# A nanobody against the RsbU N-terminal domain

The target is the phosphoserine phosphatase RsbU N-terminal domain-containing protein from Actinomycetes.

Target sequence: MSELDDLARSYRVGFLRYLARHEESALASGYELGRSAVVEGLSLLELARVHHEVLLEALQRTPAEDLAAVATGASEFLLEVLATYDMAQRGFRPG

Starting nanobody, numbered sequentially along the chain: QVQLVESGGGLVQPGRSLRLSCAASGYNIGNARVAWYRQAPGKQRELVASILILGITRYADSVKGRFTISRDNGKNTVYLQMNSLKPEDTAVYYCNVGVRGYWGQGTQVTVSS

Folding the sequences together gives this model.
């Protein structure tokens, strides 16, 4: 059973794509990750662990002068995932 | 229920300015990335400007230096200040809250002599 493994792979792909190009399509994958996490019942703590592992790996490969920019981009991606997750949970009420 | 109402479009001469507004209800726009898109007849909808949750702004190359996106959380409203308008800016402008989230119905901007 690998919902967490699937989440981790998708998160890593979307995160790294966003850091490389800052495109709206990469943010859209963050939206889809948040919706999937809600549907599959994955905890925010599991998502936070995945984020930490991917972020640490990215920062370790980043020159010192670029660390602030990479950390900011990482926060942008994470906040999009969390905002979409938050919207999905609040929007579960029948209309 | 989330509703977005764009306003401020119209017919203007080249070189003039317009300010578009997107008033939101049912959702706090400070908790989402907000963007303006535009679509000219026969063309694909394109991103014009975005403002992210942390306040970072991004612009299409064709509008950099002329357009400014801003957000007023107290009025739950996002703005697009459009200066030095060109005929190529003629389009329907749409407000978008949340990536793949909510859309307004659009407001027409026409730049013509």
């Amino acid at each position: 059973m690998s919902e967490l493994d699937d989440l981790a792979r998708s998160y890593r792909v979307g995160f790294l794509r966003y850091l490389a190009r800052h495109e709206e399509s990469a943010l859209a994958s963050g939206y889809e990750l948040g919706r999937s996490a809600v549907v599959e019942g994955l905890s925010l703590l599991e998502l936070a662990r995945v984020h930490h592992e991917v972020l640490l790996e990215a920062l370790q490969r980043t020159p010192a002068e670029d660390l602030a920019a990479v950390a900011t981009g990482a926060s942008e991606f994470l906040l999009e995932v969390l905002a979409t997750y938050d919207m999905a949970q609040r929007g579960f009420r029948p209309g | 229920q989330v509703q977005l109402v764009e306003s401020g479009g119209g017919l203007v001469q080249p070189g003039r300015s317009l300010r578009l507004s997107c008033a939101a209800s049912g959702y706090n726009i400070g908790n989402a990335r907000v963007a303006w898109y535009r679509q000219a007849p026969g063309k694909q909808r394109e991103l014009v400007a975005s403002i992210l949750i942390l306040g970072i702004t991004r612009y299409a190359d064709s509008v950099k230096g002329r357009f400014t996106i801003s957000r007023d959380n107290g009025k739950n409203t996002v703005y697009l200040q459009m200066n030095s308008l060109k005929p190529e800016d003629t389009a329907v402008y749409y407000c978008n809250v949340g990536v793949r989230g909510y859309w307004g119905q659009g407001t027409q901007v026409t730049v013509s002599s």

All structures and outcomes here are computed predictions, not measurements, and real binding may differ.

## The binder's CDR loops

Trial 1 made Y27R+N31T in CDR1 and G98M in CDR3. The starting design, the initial reference, could not be placed reliably on the target, so the old residues had no known partners. The variant was inferior by the score. Its placement was also uncertain, leaving no contacts to explain why.

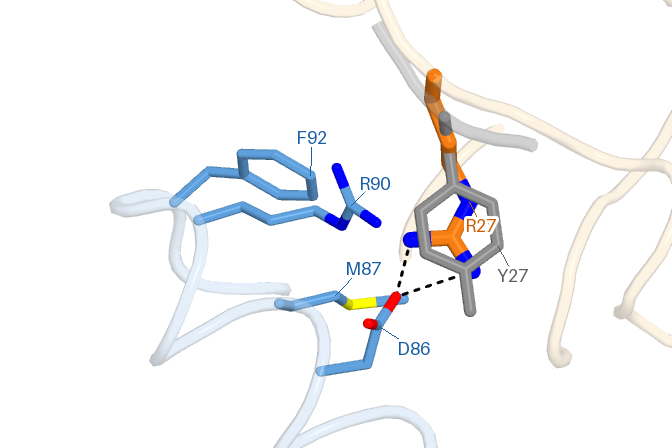
Y27R near target D86, M87, R90 and F92, with the old binder laid onto the new pose (old side chain gray, new orange, target residues blue). The close-ups each come from a single predicted structure, whose polar contacts are dashed; the text follows the consensus of the predictions, so the two can differ.

Trial 2 combined Y27V+L52F+R100Y, removing an aromatic ring from CDR1 and adding rings to CDR2 and CDR3, where no contacts were established. The combination was expected to hurt, and the binder still had no dependable position.

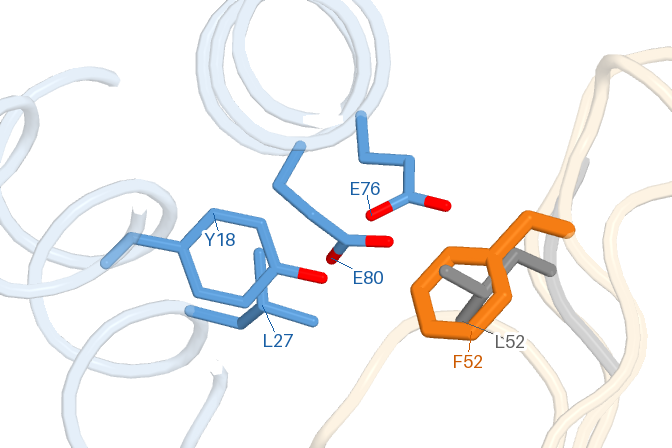
L52F with target Y18, L27, E76 and E80.

Trial 3, L52D+R58Y, made CDR2 more negative by adding an acid and removing a base. It was predicted to impair binding. With neither version convincingly docked, the effect could not be traced to charge or shape.

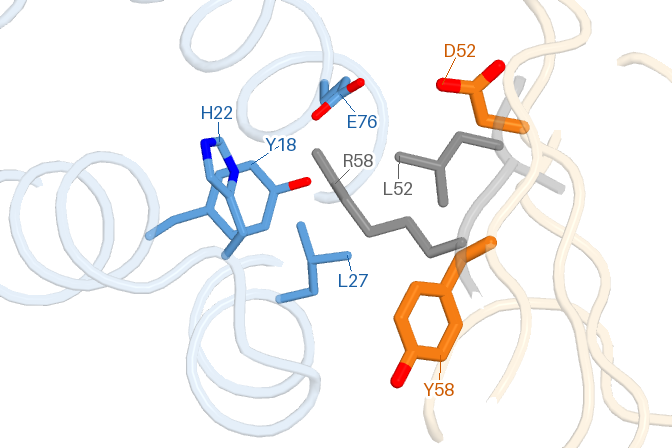
L52D and R58Y with target Y18, H22, L27 and E76.

Trial 4 replaced two arginines of unknown role through R58E+R100F. The pair was predicted to be deleterious, and the binding mode stayed unresolved.

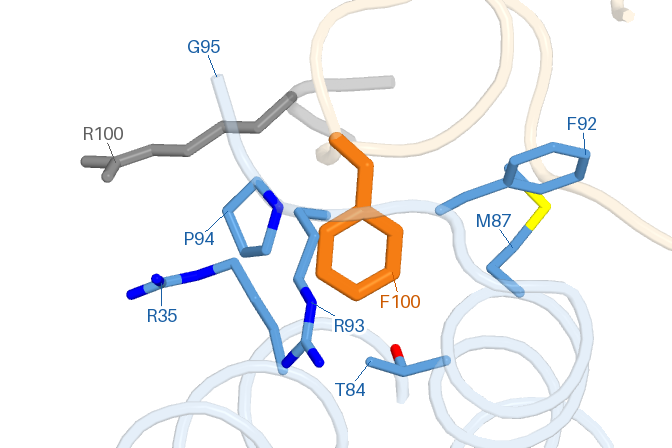
R100F near target R35, T84, M87 and F92 through G95, with the old binder overlaid on the new pose.

Trial 5 tested I53E alone, exchanging a hydrophobic CDR2 residue with no assigned partner for an acid. It was predicted to weaken binding. Isoleucine was thus preferred to glutamate here, although no trustworthy structure showed why.

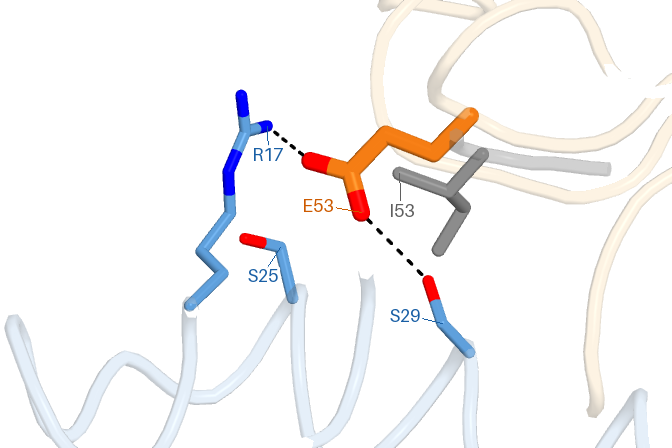
I53E near target R17, S25 and S29, with the old binder overlaid on the new pose.

Trial 6, N31D+R33G, added an acid to CDR1 and stripped away a basic side chain, again with no contacts to go on. This design was inferior by the score and could not be positioned with any certainty.

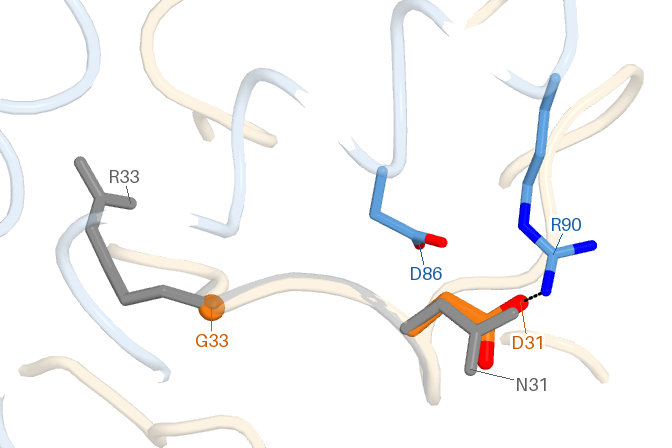
R33G and N31D near target D86 and R90, with the old binder overlaid on the new pose.

Trial 7 brought together S50D+L54F in CDR2 and V99I in CDR3, enlarging three residues whose partners were unknown. The set was expected to hurt, and no reliable interface emerged.

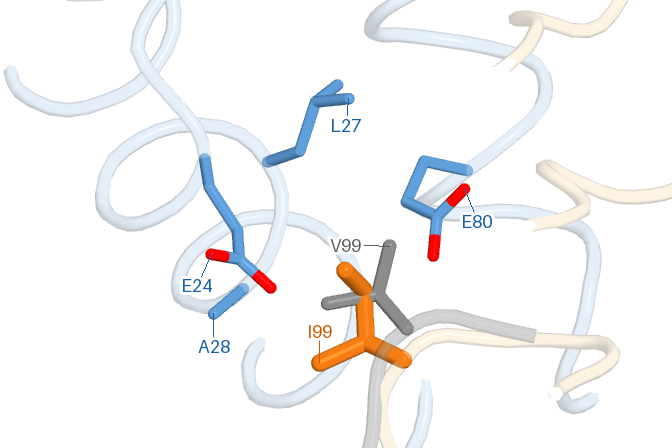
V99I with target E24, L27, A28 and E80.

Trial 8 took L54F on its own. It was predicted to impair binding, so the aromatic ring was disfavored even without its earlier companions. Docking remained too uncertain to supply a reason, and the starting design stayed the reference.

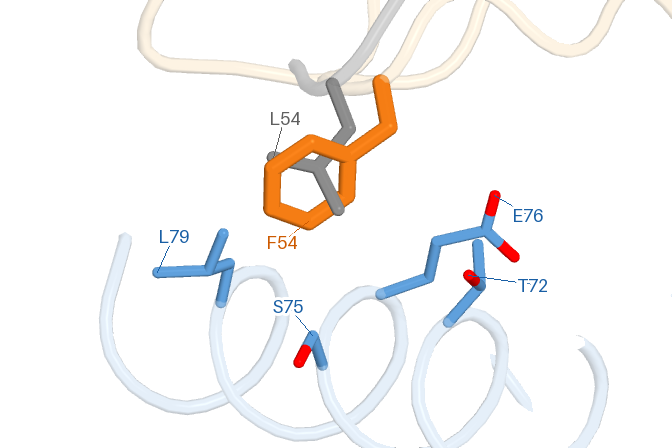
L54F with target T72, S75, E76 and L79.

## CDR3 and the surrounding contacts

Trial 9 made the single mutation R100P in CDR3, where the arginine had no established contact. It was predicted to improve binding and became the reference. The binder now took a credible position, with P100 resting against P94 in the target's C-terminal tail. Proline restricts the backbone and offers a compact nonpolar ring, so it may have both shaped the loop and suited this neighbor. Tyrosine and phenylalanine, each tried alongside other mutations, had produced no such pose.

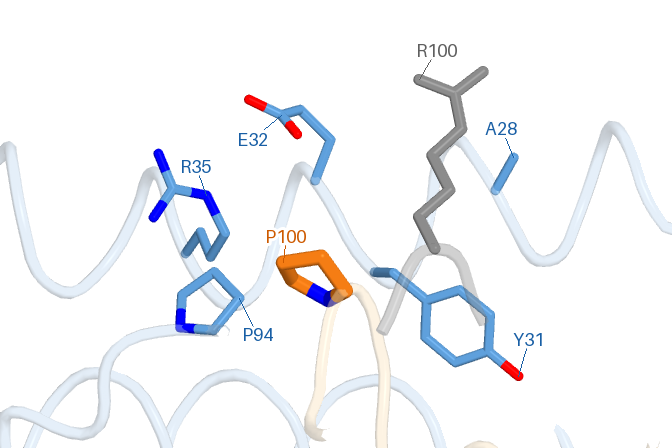
R100P with target A28, Y31, E32, R35 and P94.

Trial 10 introduced I29V+I56T+Y102W. Binder I29 had no persistent contact, I56 lay against target E76, and Y102 lay against target M87 and F92. The combination was predicted to be beneficial, and all three mutations were carried forward.

T56 formed a hydrogen bond to target E76, while W102 kept the tyrosine's partners and V29 stayed uninvolved. Elsewhere, binder R33 gained packing and S50 a hydrogen bond with target E24, and binder R58 reached target E23. A hydroxyl plausibly suited the E76 carboxylate better than a hydrocarbon did, but no mutation could be credited individually.

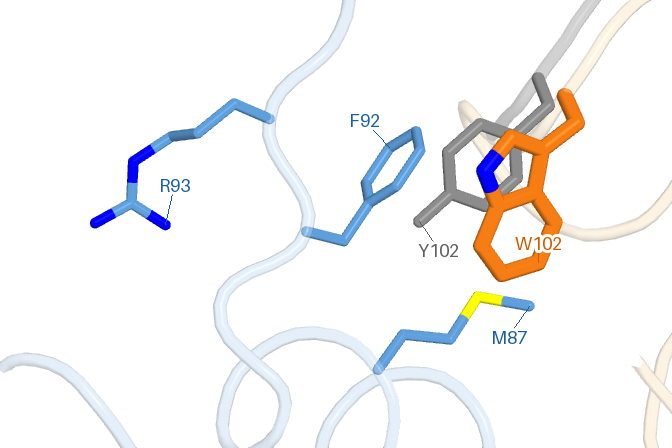
Y102W with target M87, F92 and R93.

## CDR1, CDR2 and the target's glutamates

Trial 11 made R33K+I53A+V97L. Binder R33 had leaned on target E24 and formed a salt bridge with it. I53 had contacted target L79 and E80, with a backbone hydrogen bond to E80, and V97 had only grazed target M87. The variant was inferior by the score.

K33 preserved the salt bridge and added a backbone hydrogen bond to target E80, binder L52 gained contact with target E76, and L97 remained marginal. A53 kept its backbone bond but lost the packing against L79 and E80. That loss was a plausible cause, since a methyl group covers much less surface than isoleucine.

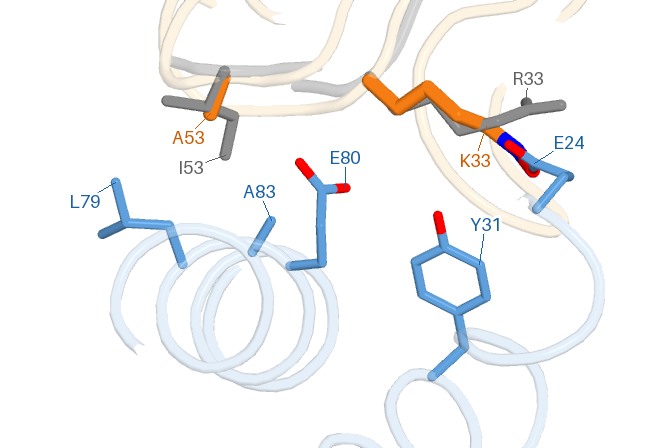
R33K and I53A with target E24, Y31, L79, E80 and A83.

Trial 12, R33S+L52V, altered the arginine paired with target E24 and the leucine nestled against target L27 and E80. It was predicted to weaken binding greatly, and the binder could no longer be placed reliably. Serine cannot form a salt bridge and valine has a shorter reach than leucine, so either mutation might have removed an anchor.

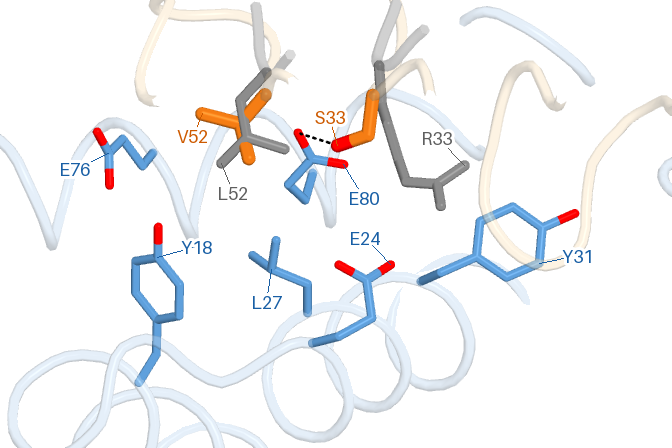
L52V and R33S with target Y18, E24, L27, Y31, E76 and E80.

Trial 13 changed CDR2 through L52E+T56I+R58D. L52 had touched target L27 and E80, and T56 had hydrogen-bonded to target E76. R58 had stretched along target Y18, E23 and E24, with hydrogen bonds to Y18 and the H22 backbone. The result was far inferior by the score, and the defined pose disappeared.

Two new acids facing a glutamate-rich surface probably caused repulsion, while the hydrogen-bond donors at 56 and 58 were gone. In hindsight, the same charge mismatch might have contributed in trials 3 and 4.

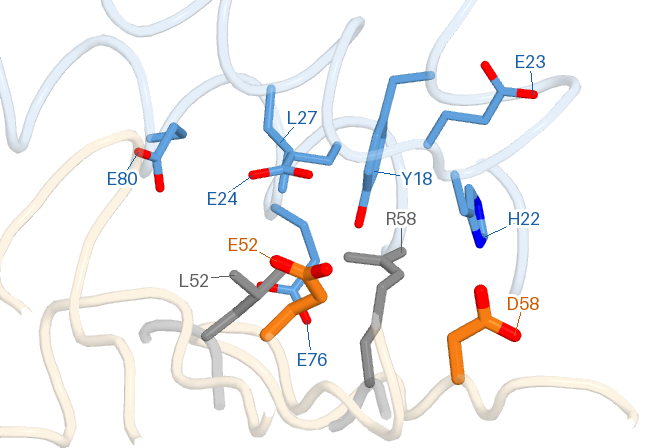
L52E and R58D with target Y18, H22, E23, E24, L27, E76 and E80.

## CDR3 between the target's helices and tail

Trial 14 replaced two valines with polar residues, V34T+V99N. Binder V34 had no lasting contact, whereas V99 sat against target Y31. The pair was predicted to strengthen binding and became the reference.

N99 stayed against Y31 and added a backbone hydrogen bond to target R35, while T34 remained out of contact. Binder W102 gained a hydrogen bond to the backbone of target R93, binder Y27 met target F92, and binder L52 met target E76. These scattered gains suggested a subtle reseating of the loops, which either mutation could have caused.

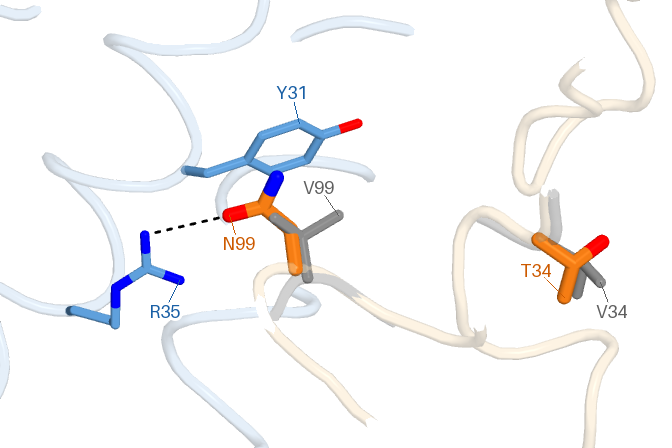
V99N and V34T with target Y31 and R35.

Trial 15 tried V29L+N99A+W102Y. V29 had no regular partner, and N99 had engaged target Y31 and R35. W102 had spanned target M87, F92, R93 and P94 and bonded to the R93 backbone. The mutations were expected to hurt.

L29 made no stable contact, and A99 retained both interactions, showing that these did not require the asparagine side chain. Y102, however, reached only M87. Binder Y27 moved from target F92 to R90, and binder P100 from target P94 to R35. The likeliest explanation was a loosened hold on the tail, since tyrosine lacks tryptophan's broad ring system and indole NH.

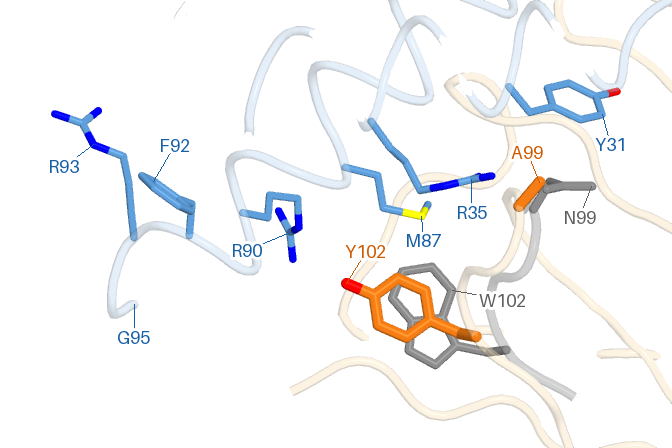
W102Y and N99A with target Y31, R35, M87, R90, F92, R93 and G95.

Trial 16 paired I53V+P100R. I53 had lain against target L79 and E80 and bonded to E80 through the backbone, while P100 had rested on target P94. The pair was predicted to be strongly deleterious.

The binder shifted, R100 found no steady partner, and V53 kept only L79. Binder L52, L54 and R58 lost packing with target E80, E76 and E23, respectively. A new salt bridge from R58 to target E76 and a contact from N99 to target A28 evidently did not compensate. Losing proline probably mattered, given trial 9, although the shorter valine may have shared the blame.

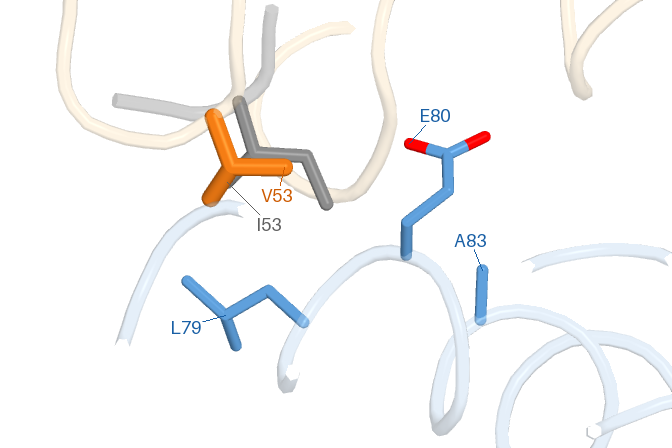
I53V with target L79, E80 and A83.

Trial 17 made G26R+I53P+N99H. Binder G26 had just brushed target F92, I53 had held target L79 and E80, and N99 had contacted target Y31 and R35. This combination was predicted to impair binding.

The pose moved, and R26 remained peripheral. P53 hardly reached L79 and lost the bond to E80, consistent with proline having no backbone NH. H99 lay against target A28 and Y31 without the bond to R35. Binder V2 gained target F92 and binder Y27 gained target D86 and R90, but L52, L54 and R58 all lost interactions. Weakened CDR2 anchoring seemed to outweigh those gains.

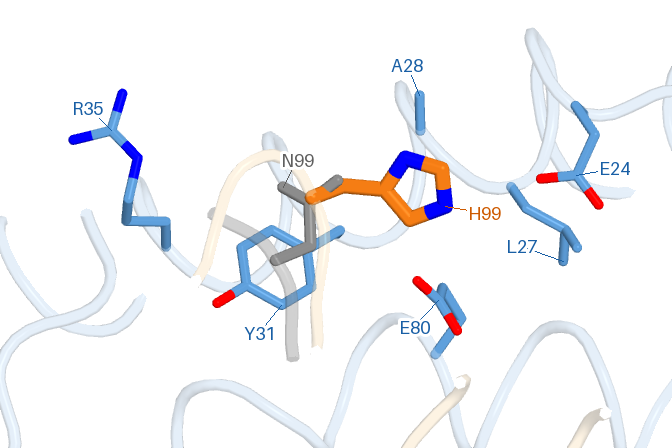
N99H with target E24, L27, A28, Y31, R35 and E80.

Trial 18 combined I53V+N99S+W102Y. The old residues had engaged target L79 and E80, target Y31 and R35, and target M87 and the tail, respectively. The design was inferior by the score.

In a shifted pose, V53 touched only L79, S99 moved to target A28, and Y102 merely skimmed target Y31 and M87. Binder R33, R58 and V97 picked up target E80, E76 and M87, but binder Y27, L52 and L54 lost packing. Both valine-53 designs had lost the backbone bond to E80, though alanine had kept it, so side-chain size alone could not explain that loss.

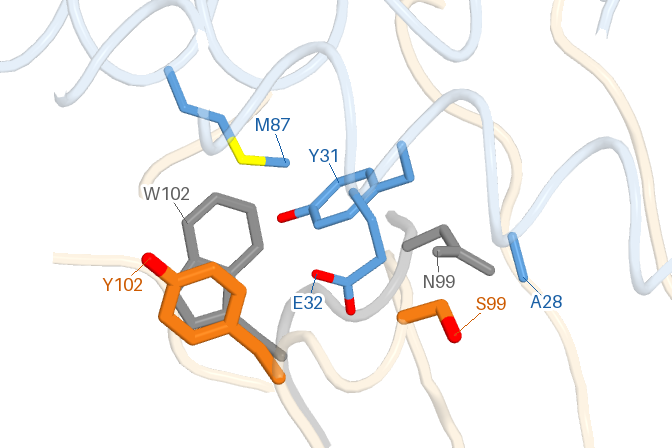
W102Y and N99S near target A28, Y31, E32 and M87, with the old binder overlaid on the new pose.

## The whole interface

The best design came from trial 14 and carried I29V+V34T+I56T+V99N+R100P+Y102W. It was far superior to the start by the score, although its interface was predicted with only moderate confidence.

Final sequence: QVQLVESGGGLVQPGRSLRLSCAASGYNVGNARTAWYRQAPGKQRELVASILILGTTRYADSVKGRFTISRDNGKNTVYLQMNSLKPEDTAVYYCNVGNPGWWGQGTQVTVSS

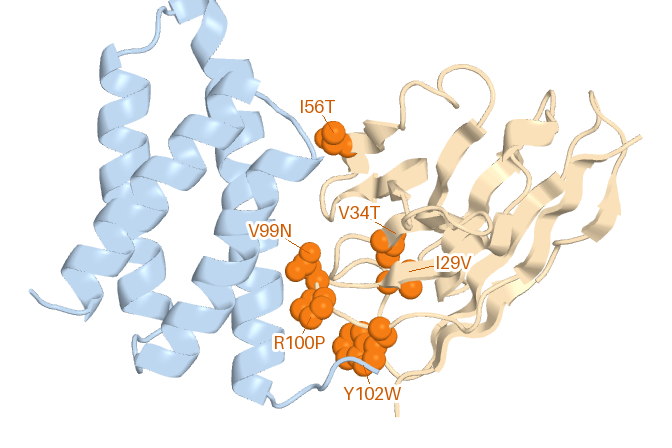
The final complex, with the target pale blue, the binder pale orange and side chains differing from the start as orange spheres.

Around the target's glutamates, the predictions favor positive charge and hydrogen-bond donors. Binder R33 paired with target E24, supported by S50 and framework L47. Binder T56 bonded to target E76, and R58 to target Y18 and H22. Between these polar contacts, the predictions favor substantial aliphatic side chains: binder L52, I53 and L54 together covered target L27, S75, E76, L79 and E80.

At the target's tail, they favor proline at binder position 100, the only favorable mutation tested alone, and tryptophan at 102, with binder Y27 also covering target M87 and F92. Position 99 should lie against target Y31 and preserve the backbone bond to R35, as asparagine and alanine both did.

The predictions disfavor acids in CDR2, phenylalanine at 54, smaller residues or proline at 53, loss of the positive charge at 33, and a return to R100 or Y102. Most of these preferences came from combined mutations, so they remain inferences about the individual positions.